# Mutating a nanobody against a tetratricopeptide repeat protein

The surface this nanobody covered was a patchwork of helices and loops, with exposed aromatic rings lying among serines and charged side chains. It belongs to a tetratricopeptide repeat protein from Oceanospirillales, and the sequence used may represent a single domain.

Target sequence: MSSIIFFFRQPGRLLSRWLLGVGLLALLAGCGSYQVSGGVSEGIDLAYQQYAEGDCVSTIQTLSRVERMLRSYRFLQPEVSLLRGLCLERQGYFVDAMETYNYIVTTFPQSEYAYRAKARLKVLSTQPAS

Starting nanobody, 121 residues: EVQLVESGGGLVQPGGSLRLSCAASGSTLGYLGMAWYRQAPGKGRELVAGIFSGGYIDYADSVKGRFTISRDNAKNTLYLQMNSLRPEDTAVYYCAFHQRALFSHRLIEYWGQGTLVTVSS

Computed backbone of the complex, before any changes:
């Protein structure tokens, strides 16, 4: 009986349940109360860091990667688009920046980023073209 | 931390209705929204419906007009009313709570354990 530690550690009885139950158990326990949204979360954080460093070329590249991952996170689109618009504006691409801001206002009118995009549009519409 | 308790899944005939509930508790700092996601066997997890910061509501195209999302702010509970259910709605439905981290621009997601919805004759 004492060598039956092999039976207690042996997932043999539990192995058949483990093979089917691992799938079931992973479904029941694997989606706990906490997860970090890996690529999207890291990409947004990196884009803000690149933007703060003044690197709008890299910021826009990172934001383009994030946008390809937003299928299940469409609520993040207005934030991603605002940061892109700010980069385009900083680079002097004012028409493209305004198109980006208009997209936010039109598509996500209740977003806090639509409020901010409207503010940028107002500033840009009153600036003399150089 | 946020804890999510889901209920309301089950077996239902095509054309039937179910109401899913998700009670949230814990800190609401950095709140971005709550949503229902689903995952059918062999498929990726997809957004079904969500209510987000500023009152923005989003529905997957496949559920528009059939599903209604709502929130009871007093109970901090998210509901999904599912009408006119179809076999393709069969999936495990997960409640998610989306949050901004305190000291970065990173996103934190809290997930419920899931509730199975089966639509079958």
């Amino acid at each position: 009986m004492s060598s039956i530690i092999f039976f207690f550690r042996q997932p043999g009885r539990l192995l058949s349940r483990w093979l089917l139950g691992v799938g079931l158990l992973a479904l029941l326990a694997g989606c706990g109360s906490y997860q970090v949204s890996g690529g999207v979360s890291e990409g947004i954080d990196l884009a803000y860091q690149q933007y703060a460093e003044g690197d709008c070329v890299s910021t826009i590249q990172t934001l383009s990667r994030v946008e390809r991952m937003l299928r299940s996170y469409r609520f993040l689109q207005p934030e991603v688009s605002l940061l892109r618009g700010l980069c385009l504006e900083r680079q002097g691409y004012f028409v493209d920046a305004m198109e980006t801001y208009n997209y936010i206002v039109t598509t996500f009118p209740q977003s806090e980023y639509a409020y901010r995009a409207k503010a940028r549009l107002k500033v840009l519409s009153t600036q003399p073209a150089s | 931390e946020v804890q999510l308790v889901e209920s309301g899944g089950g077996l239902v005939q095509p054309g039937g209705s179910l109401r899913l509930s998700c009670a949230a508790s814990g800190s609401t700092l950095g709140y971005l929204g709550m949503a229902w996601y689903r995952q059918a066997p062999g498929k990726g997890r997809e957004l079904v419906a969500g209510i987000f910061s500023g009152g923005y509501i989003d529905y997957a195209d496949s559920v528009k007009g059939r599903f209604t999302i709502s929130r009871d702010n007093a109970k901090n509970t998210l509901y999904l009313q599912m009408n006119s259910l179809r076999p393709e709605d069969t999936a495990v439905y997960y409640c998610a709570f989306h949050q901004r981290a305190l000291f970065s621009h990173r996103l934190i997601e809290y997930w419920g354990q899931g509730t199975l919805v089966t639509v079958s004759s």

All structures here were modeled, so every effect on binding is a prediction rather than a measurement. Residues are numbered sequentially along each chain, without an antibody numbering scheme.

At the start, the binder's three variable loops, CDR1, CDR2 and CDR3, met around the target's Phe75. CDR3 also ran along the target from Ser33 to Tyr48, and the framework touched its Ser72. A script chose the mutations, all in the binder. Each variant was built on and compared with the template, meaning the best design up to that point.

## Trp52

A CDR2 mutation, tryptophan in place of Phe52, weakened predicted binding. Both rings packed against the target's Phe75, so the extra bulk found no new partner, while the binder's Leu47 lost its contact with the target's Ser72. The larger ring may have nudged the framework away.

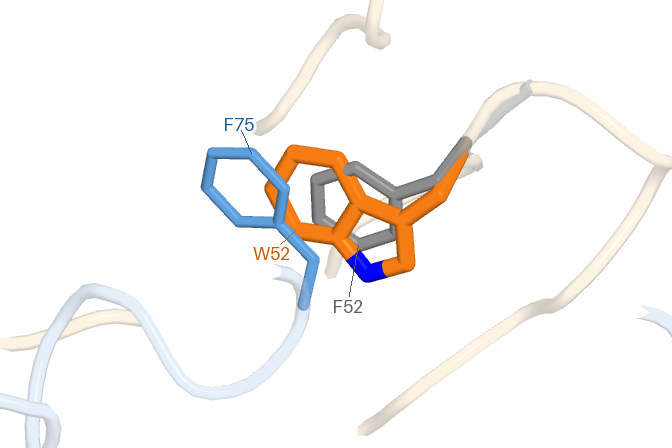
Tryptophan in place of Phe52 beside Phe75, with the old side chain gray, the new one orange and target residues blue. Throughout, dashed lines are the polar contacts of just the one model drawn; the text follows the consensus of the predictions, so the two can differ.

## Leu52, Trp56, Gly58 and Asn106

With leucine in place of Phe52, tryptophan in place of Tyr56, glycine in place of Asp58 and asparagine in place of Arg106, expected affinity fell sharply. The variant could not be placed reliably on the target.

In the template, Phe52 and Tyr56 lay against the target's Phe75. Asp58 formed a salt bridge with the target's Arg74, and Arg106 with its Glu42 and Asp45. Neutral replacements cannot keep those pairings, a plausible cost, though no mutation could be singled out.

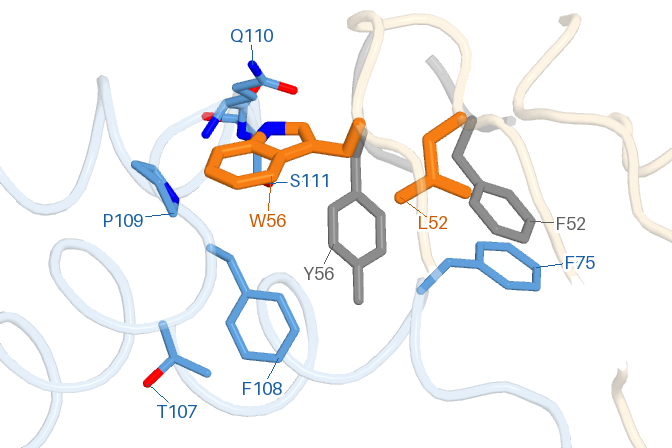
Tryptophan in place of Tyr56 and leucine in place of Phe52, overlaid on the template's pose near target Phe75, Phe108 and Gln110.

## Ser52, Ser54 and His100

In predicted binding, the variant with serine in place of Phe52, serine in place of Gly54 and histidine in place of Arg100 was severely impaired. No dependable pose emerged. Serine has no ring to lay against the target's Phe75, and histidine, shorter and mostly neutral, is a poor substitute in Arg100's salt bridge to the target's Glu79. Either loss could have mattered. Gly54 had only grazed the target's Gln110.

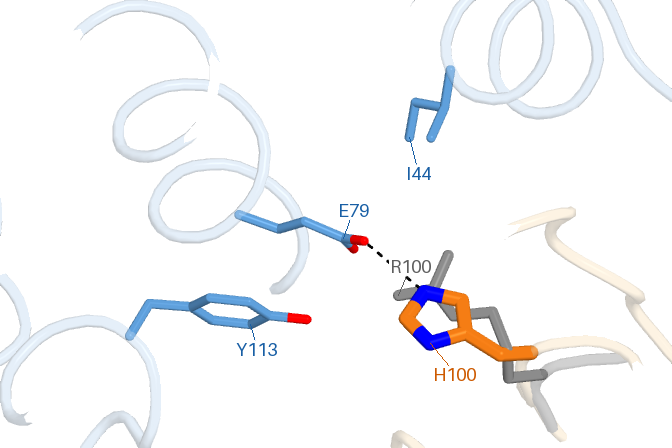
Histidine in place of Arg100, with target Ile44, Glu79 and Tyr113.

## Ile107

A CDR3 mutation, isoleucine in place of Leu107, strengthened predicted binding. It kept the backbone hydrogen bond to the target's Ser41 and the packing on its Leu76, but no longer packed on Ser41. These contacts alone did not explain the gain. Isoleucine branches closer to the backbone, which may have steadied the loop. This variant became the template.

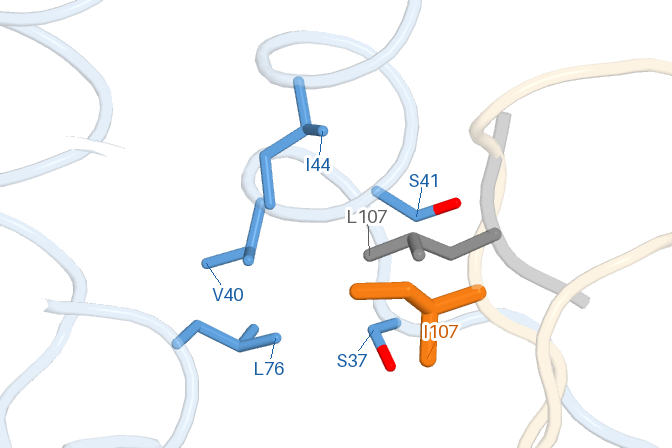
Isoleucine in place of Leu107, with target Ser41 and Leu76.

## Trp56

With tryptophan in place of Tyr56, affinity was expected to stay about level. The wider ring preserved the packing on the target's Phe75 and Phe108 and reached its Gln110, but the binder's Ile108 lost the target's Tyr34. Gain and loss may have canceled, and the template kept its tyrosine.

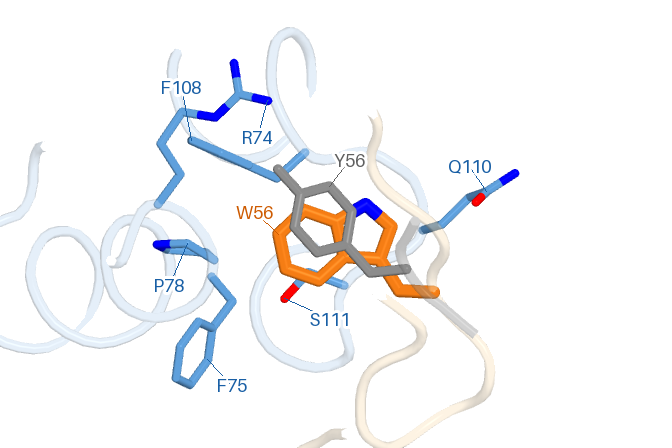
Tryptophan in place of Tyr56, with target Phe75, Phe108 and Gln110.

## Phe56, Asn100, Val108 and Val109

Modeled binding for the variant with phenylalanine in place of Tyr56, asparagine in place of Arg100, valine in place of Ile108 and valine in place of Glu109 was far poorer. Its position on the target was uncertain.

Position 56 stayed aromatic, but Arg100's charge, the partner of the target's Glu79, was gone. The valines shortened side chains that had touched the target's Tyr34, Ser37 and Tyr73, and removed Glu109's hydrogen-bonding carboxylate. These effects could not be separated.

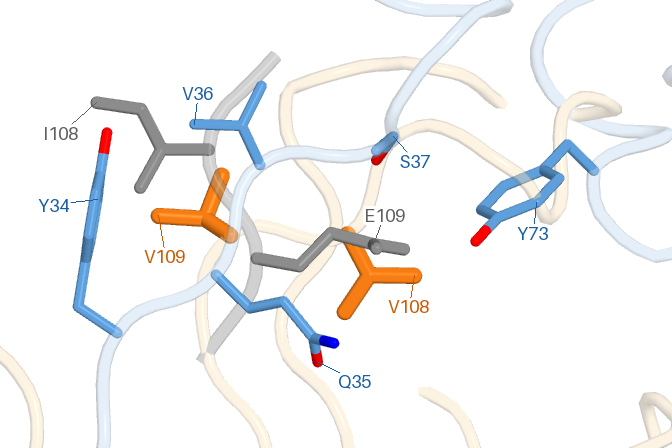
Valine in place of both Glu109 and Ile108, overlaid on the template's pose near target Tyr34, Ser37 and Tyr73.

## Phe98, Gly101, Leu107 and Arg108

A set of CDR3 mutations, phenylalanine in place of His98, glycine in place of Ala101, leucine in place of Ile107 and arginine in place of Ile108, weakened computed binding.

Phe98 covered the target's Tyr73 and Phe75 as histidine had, and position 101 made no lasting contact either way. Leu107 packed on those same rings instead of the target's Leu76, while Arg108 let go of its Tyr34. The binder's Glu109 and Trp111 also lost packing, on the target's Tyr73 and Gln35 respectively. Undoing the earlier isoleucine gain probably contributed.

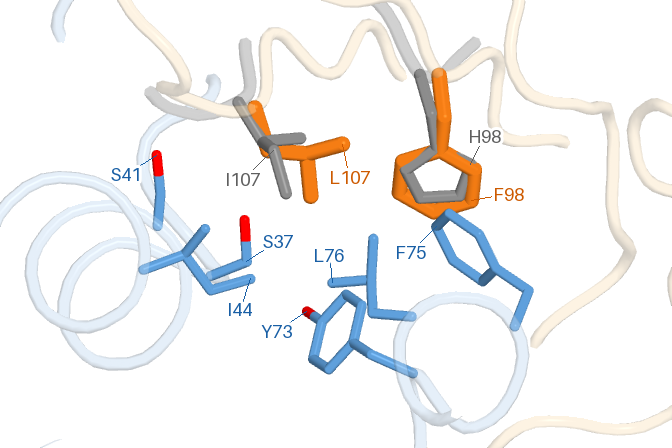
Leucine in place of Ile107 and phenylalanine in place of His98, with target Tyr73, Phe75 and Leu76.

## Arg32, Pro57 and Phe59

Given arginine in place of Leu32, proline in place of Ile57 and phenylalanine in place of Tyr59, predicted affinity dropped steeply. Modeling produced no convincing complex. Arginine put a charge where leucine had rested on the target's Phe75. Ile57 and Tyr59 had merely brushed the target's Gln110 and Arg74, but proline could have distorted the CDR2 backbone.

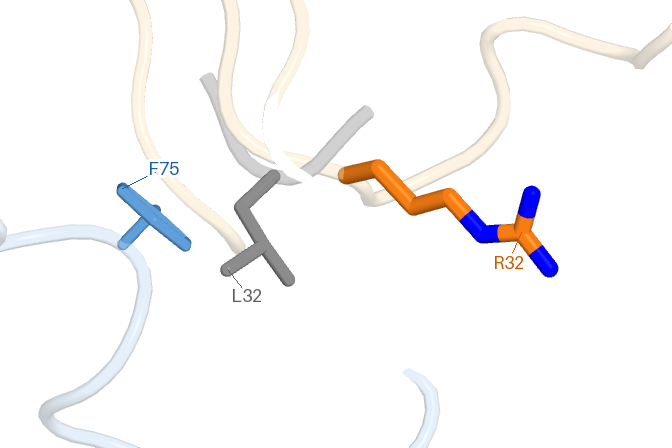
Arginine in place of Leu32, beside target Phe75.

## Tyr109

As far as predicted binding went, the variant with tyrosine in place of Glu109 was impaired. Glutamate had hydrogen-bonded to and packed on the target's Ser37 and Tyr73, while its backbone paired with that of the target's Gln35. Tyrosine retained only the packing on Tyr73. The pose shifted, and the binder's Ile108 left the target's Tyr34. In this template, the ring apparently came at the expense of the backbone pairing.

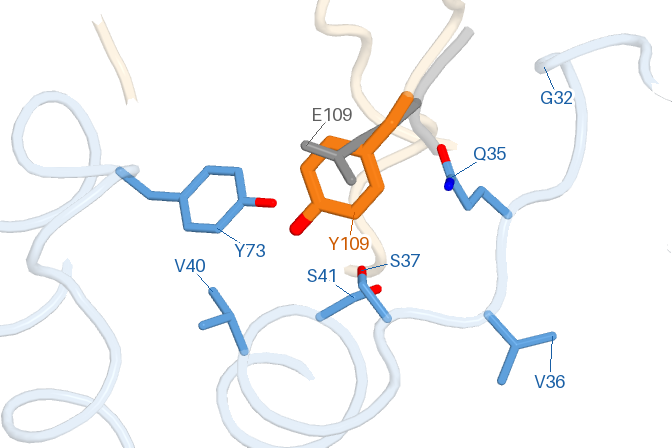
Tyrosine in place of Glu109, with target Gln35, Ser37 and Tyr73.

## Thr32

A CDR1 mutation, threonine in place of Leu32, greatly weakened predicted binding. Leucine had packed on the target's Phe75, whereas the shorter, more polar threonine hardly reached it. Because nothing else was mutated, this suggested that position 32 needed enough nonpolar length to cover the ring.

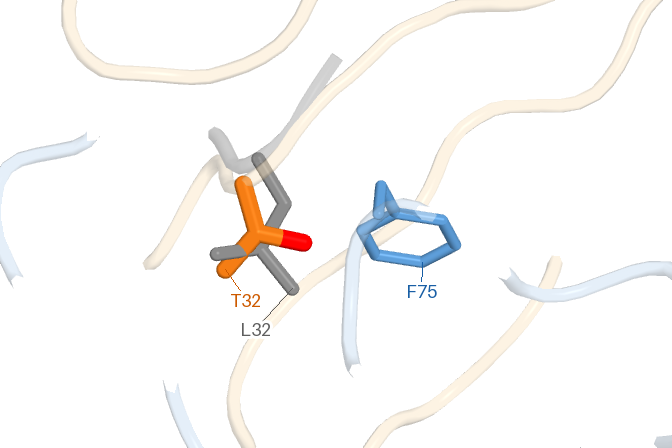
Threonine in place of Leu32, beside target Phe75.

## Phe58, Pro107 and Phe108

With phenylalanine in place of Asp58, proline in place of Ile107 and phenylalanine in place of Ile108, expected affinity decreased heavily. No trustworthy pose was found. The mutations removed the charge facing the target's Arg74 and enlarged the side chain beside its Tyr34. Proline also lacks a backbone NH, which may have disrupted position 107's hydrogen bond to the target's Ser41.

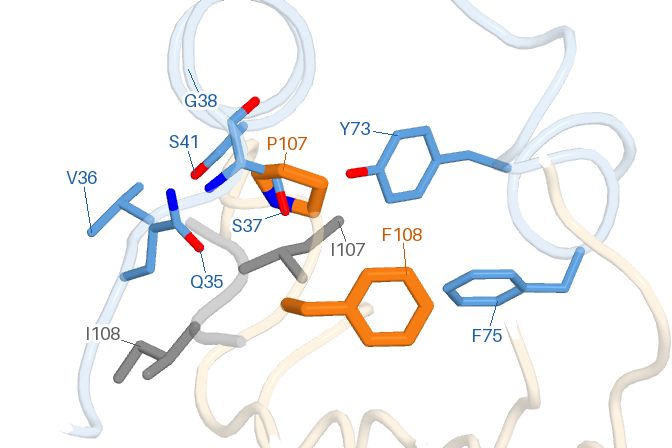
Proline in place of Ile107 and phenylalanine in place of Ile108, overlaid on the template's pose near target Ser37, Ser41 and Tyr73.

## Pro52, Leu106, Leu107 and Val108

In modeled binding, the variant with proline in place of Phe52, leucine in place of Arg106, leucine in place of Ile107 and valine in place of Ile108 was badly impaired. It had no well-defined placement. The ring against the target's Phe75 was gone, as was the charge facing its Glu42 and Asp45. Those losses seemed more drastic than the nonpolar swaps at 107 and 108, but none was tested alone here.

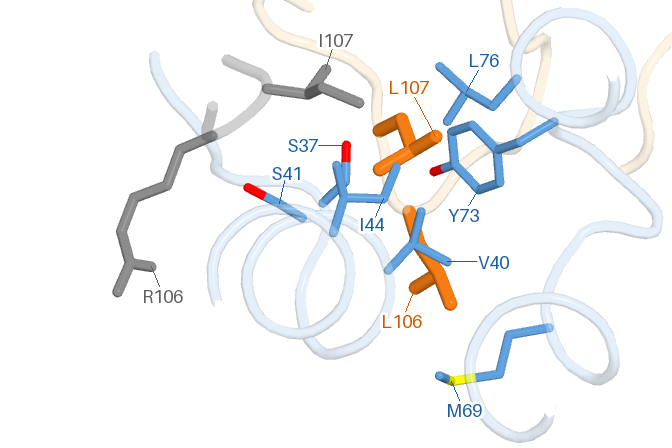
Leucine in place of both Ile107 and Arg106, overlaid on the template's pose near target Ser41, Ile44 and Leu76.

## Ala54

A CDR2 mutation, alanine in place of Gly54, left predicted binding essentially as it was. Both residues only skimmed the target's Gln110, so the added methyl group seemed to have little to gain or disturb. Glycine stayed in the template.

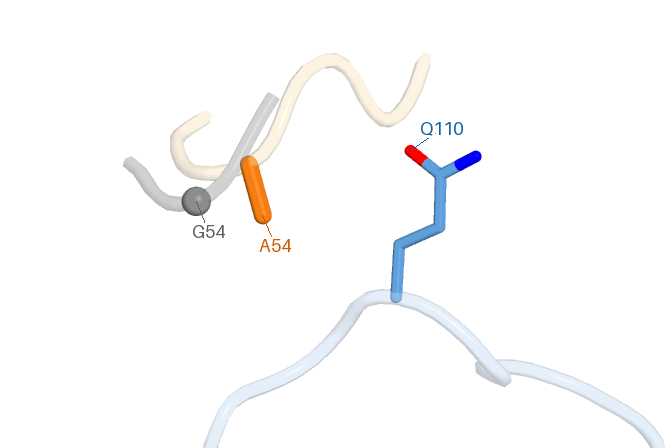
Alanine in place of Gly54, near target Gln110.

## Gly53, Trp56, Phe98 and Tyr109

With glycine in place of Ser53, tryptophan in place of Tyr56, phenylalanine in place of His98 and tyrosine in place of Glu109, expected affinity increased. All four mutations entered the template.

Trp56 again extended its packing to the target's Gln110, which Gly53 now lightly touched. Phe98 kept histidine's contacts with the target's Tyr73 and Phe75. Tyr109 gave up glutamate's hydrogen bonds to the target's Ser37 and Tyr73, but this time packed on both and preserved the backbone pairing with its Gln35. The binder's Trp111 lost its packing on Gln35.

Alone, Trp56 had been neutral and Tyr109 unfavorable. The accompanying mutations may have let the tyrosine settle in, though none could be credited individually.

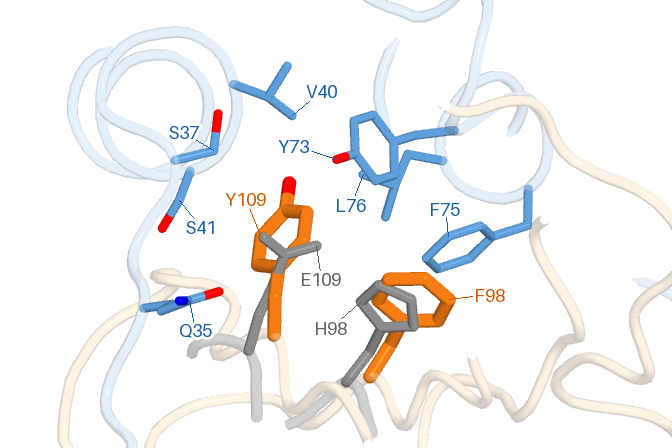
Tyrosine in place of Glu109 and phenylalanine in place of His98, with target Gln35, Ser37, Tyr73 and Phe75.

## Ser29, Ile32 and Phe109

In predicted binding, the variant with serine in place of Leu29, isoleucine in place of Leu32 and phenylalanine in place of Tyr109 was improved. It became the template.

Leu32 had drifted to marginal contact with the target's Phe75, and isoleucine restored the packing. Isoleucine branches like threonine, so the earlier loss probably reflected size or polarity rather than branching. Phe109 kept tyrosine's contacts without the hydroxyl, and position 29 had no steady partner before or after. The binder's Tyr37 also gained the target's Tyr73, and Trp56 its Ser111. The gain belonged to the set as a whole.

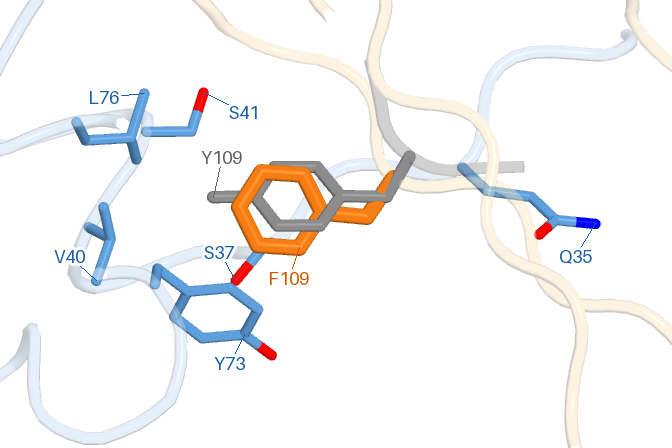
Phenylalanine in place of Tyr109, with target Gln35, Ser37 and Tyr73.

## The final design

That last variant was the best overall, with a confidently modeled interface and far better predicted binding than the start. It carried Ser29, Ile32, Gly53, Trp56, Phe98, Ile107 and Phe109.

Final sequence: EVQLVESGGGLVQPGGSLRLSCAASGSTSGYIGMAWYRQAPGKGRELVAGIFGGGWIDYADSVKGRFTISRDNAKNTLYLQMNSLRPEDTAVYYCAFFQRALFSHRIIFYWGQGTLVTVSS

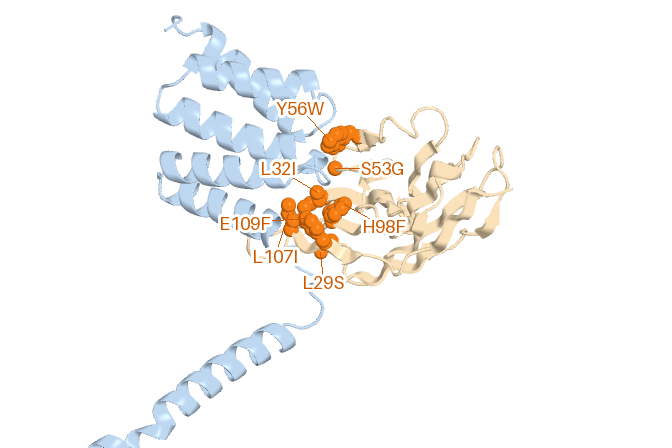
The final complex, with the target pale blue, the binder pale orange and side chains that differ from the start as orange spheres.

## What this target wants

The predictions favored nonpolar cover for the target's Phe75 and Tyr73: isoleucine or leucine at binder position 32, phenylalanine at 52, and rings at 56 and 98. Isoleucine was preferred at 107, against the target's Leu76. A ring at 109 suited designs that kept the backbone pairing with the target's Gln35.

Around that core, the favored designs paired Asp58 with the target's Arg74, Arg100 with its Glu79, and Arg106 with its Glu42 and Asp45. Every variant that removed one of these charges modeled far worse, though always alongside other mutations. Hydrogen bonds from the binder's Tyr37 and Arg45 to the target's Ser72, and from the backbones of His105 and Ile107 to its Asp45 and Ser41, completed the interface.

The predictions argued against a short, polar residue at 32, tryptophan at 52 and tyrosine introduced alone at 109. Less directly, they disfavored losing the ring at 52 or putting proline into these binding loops.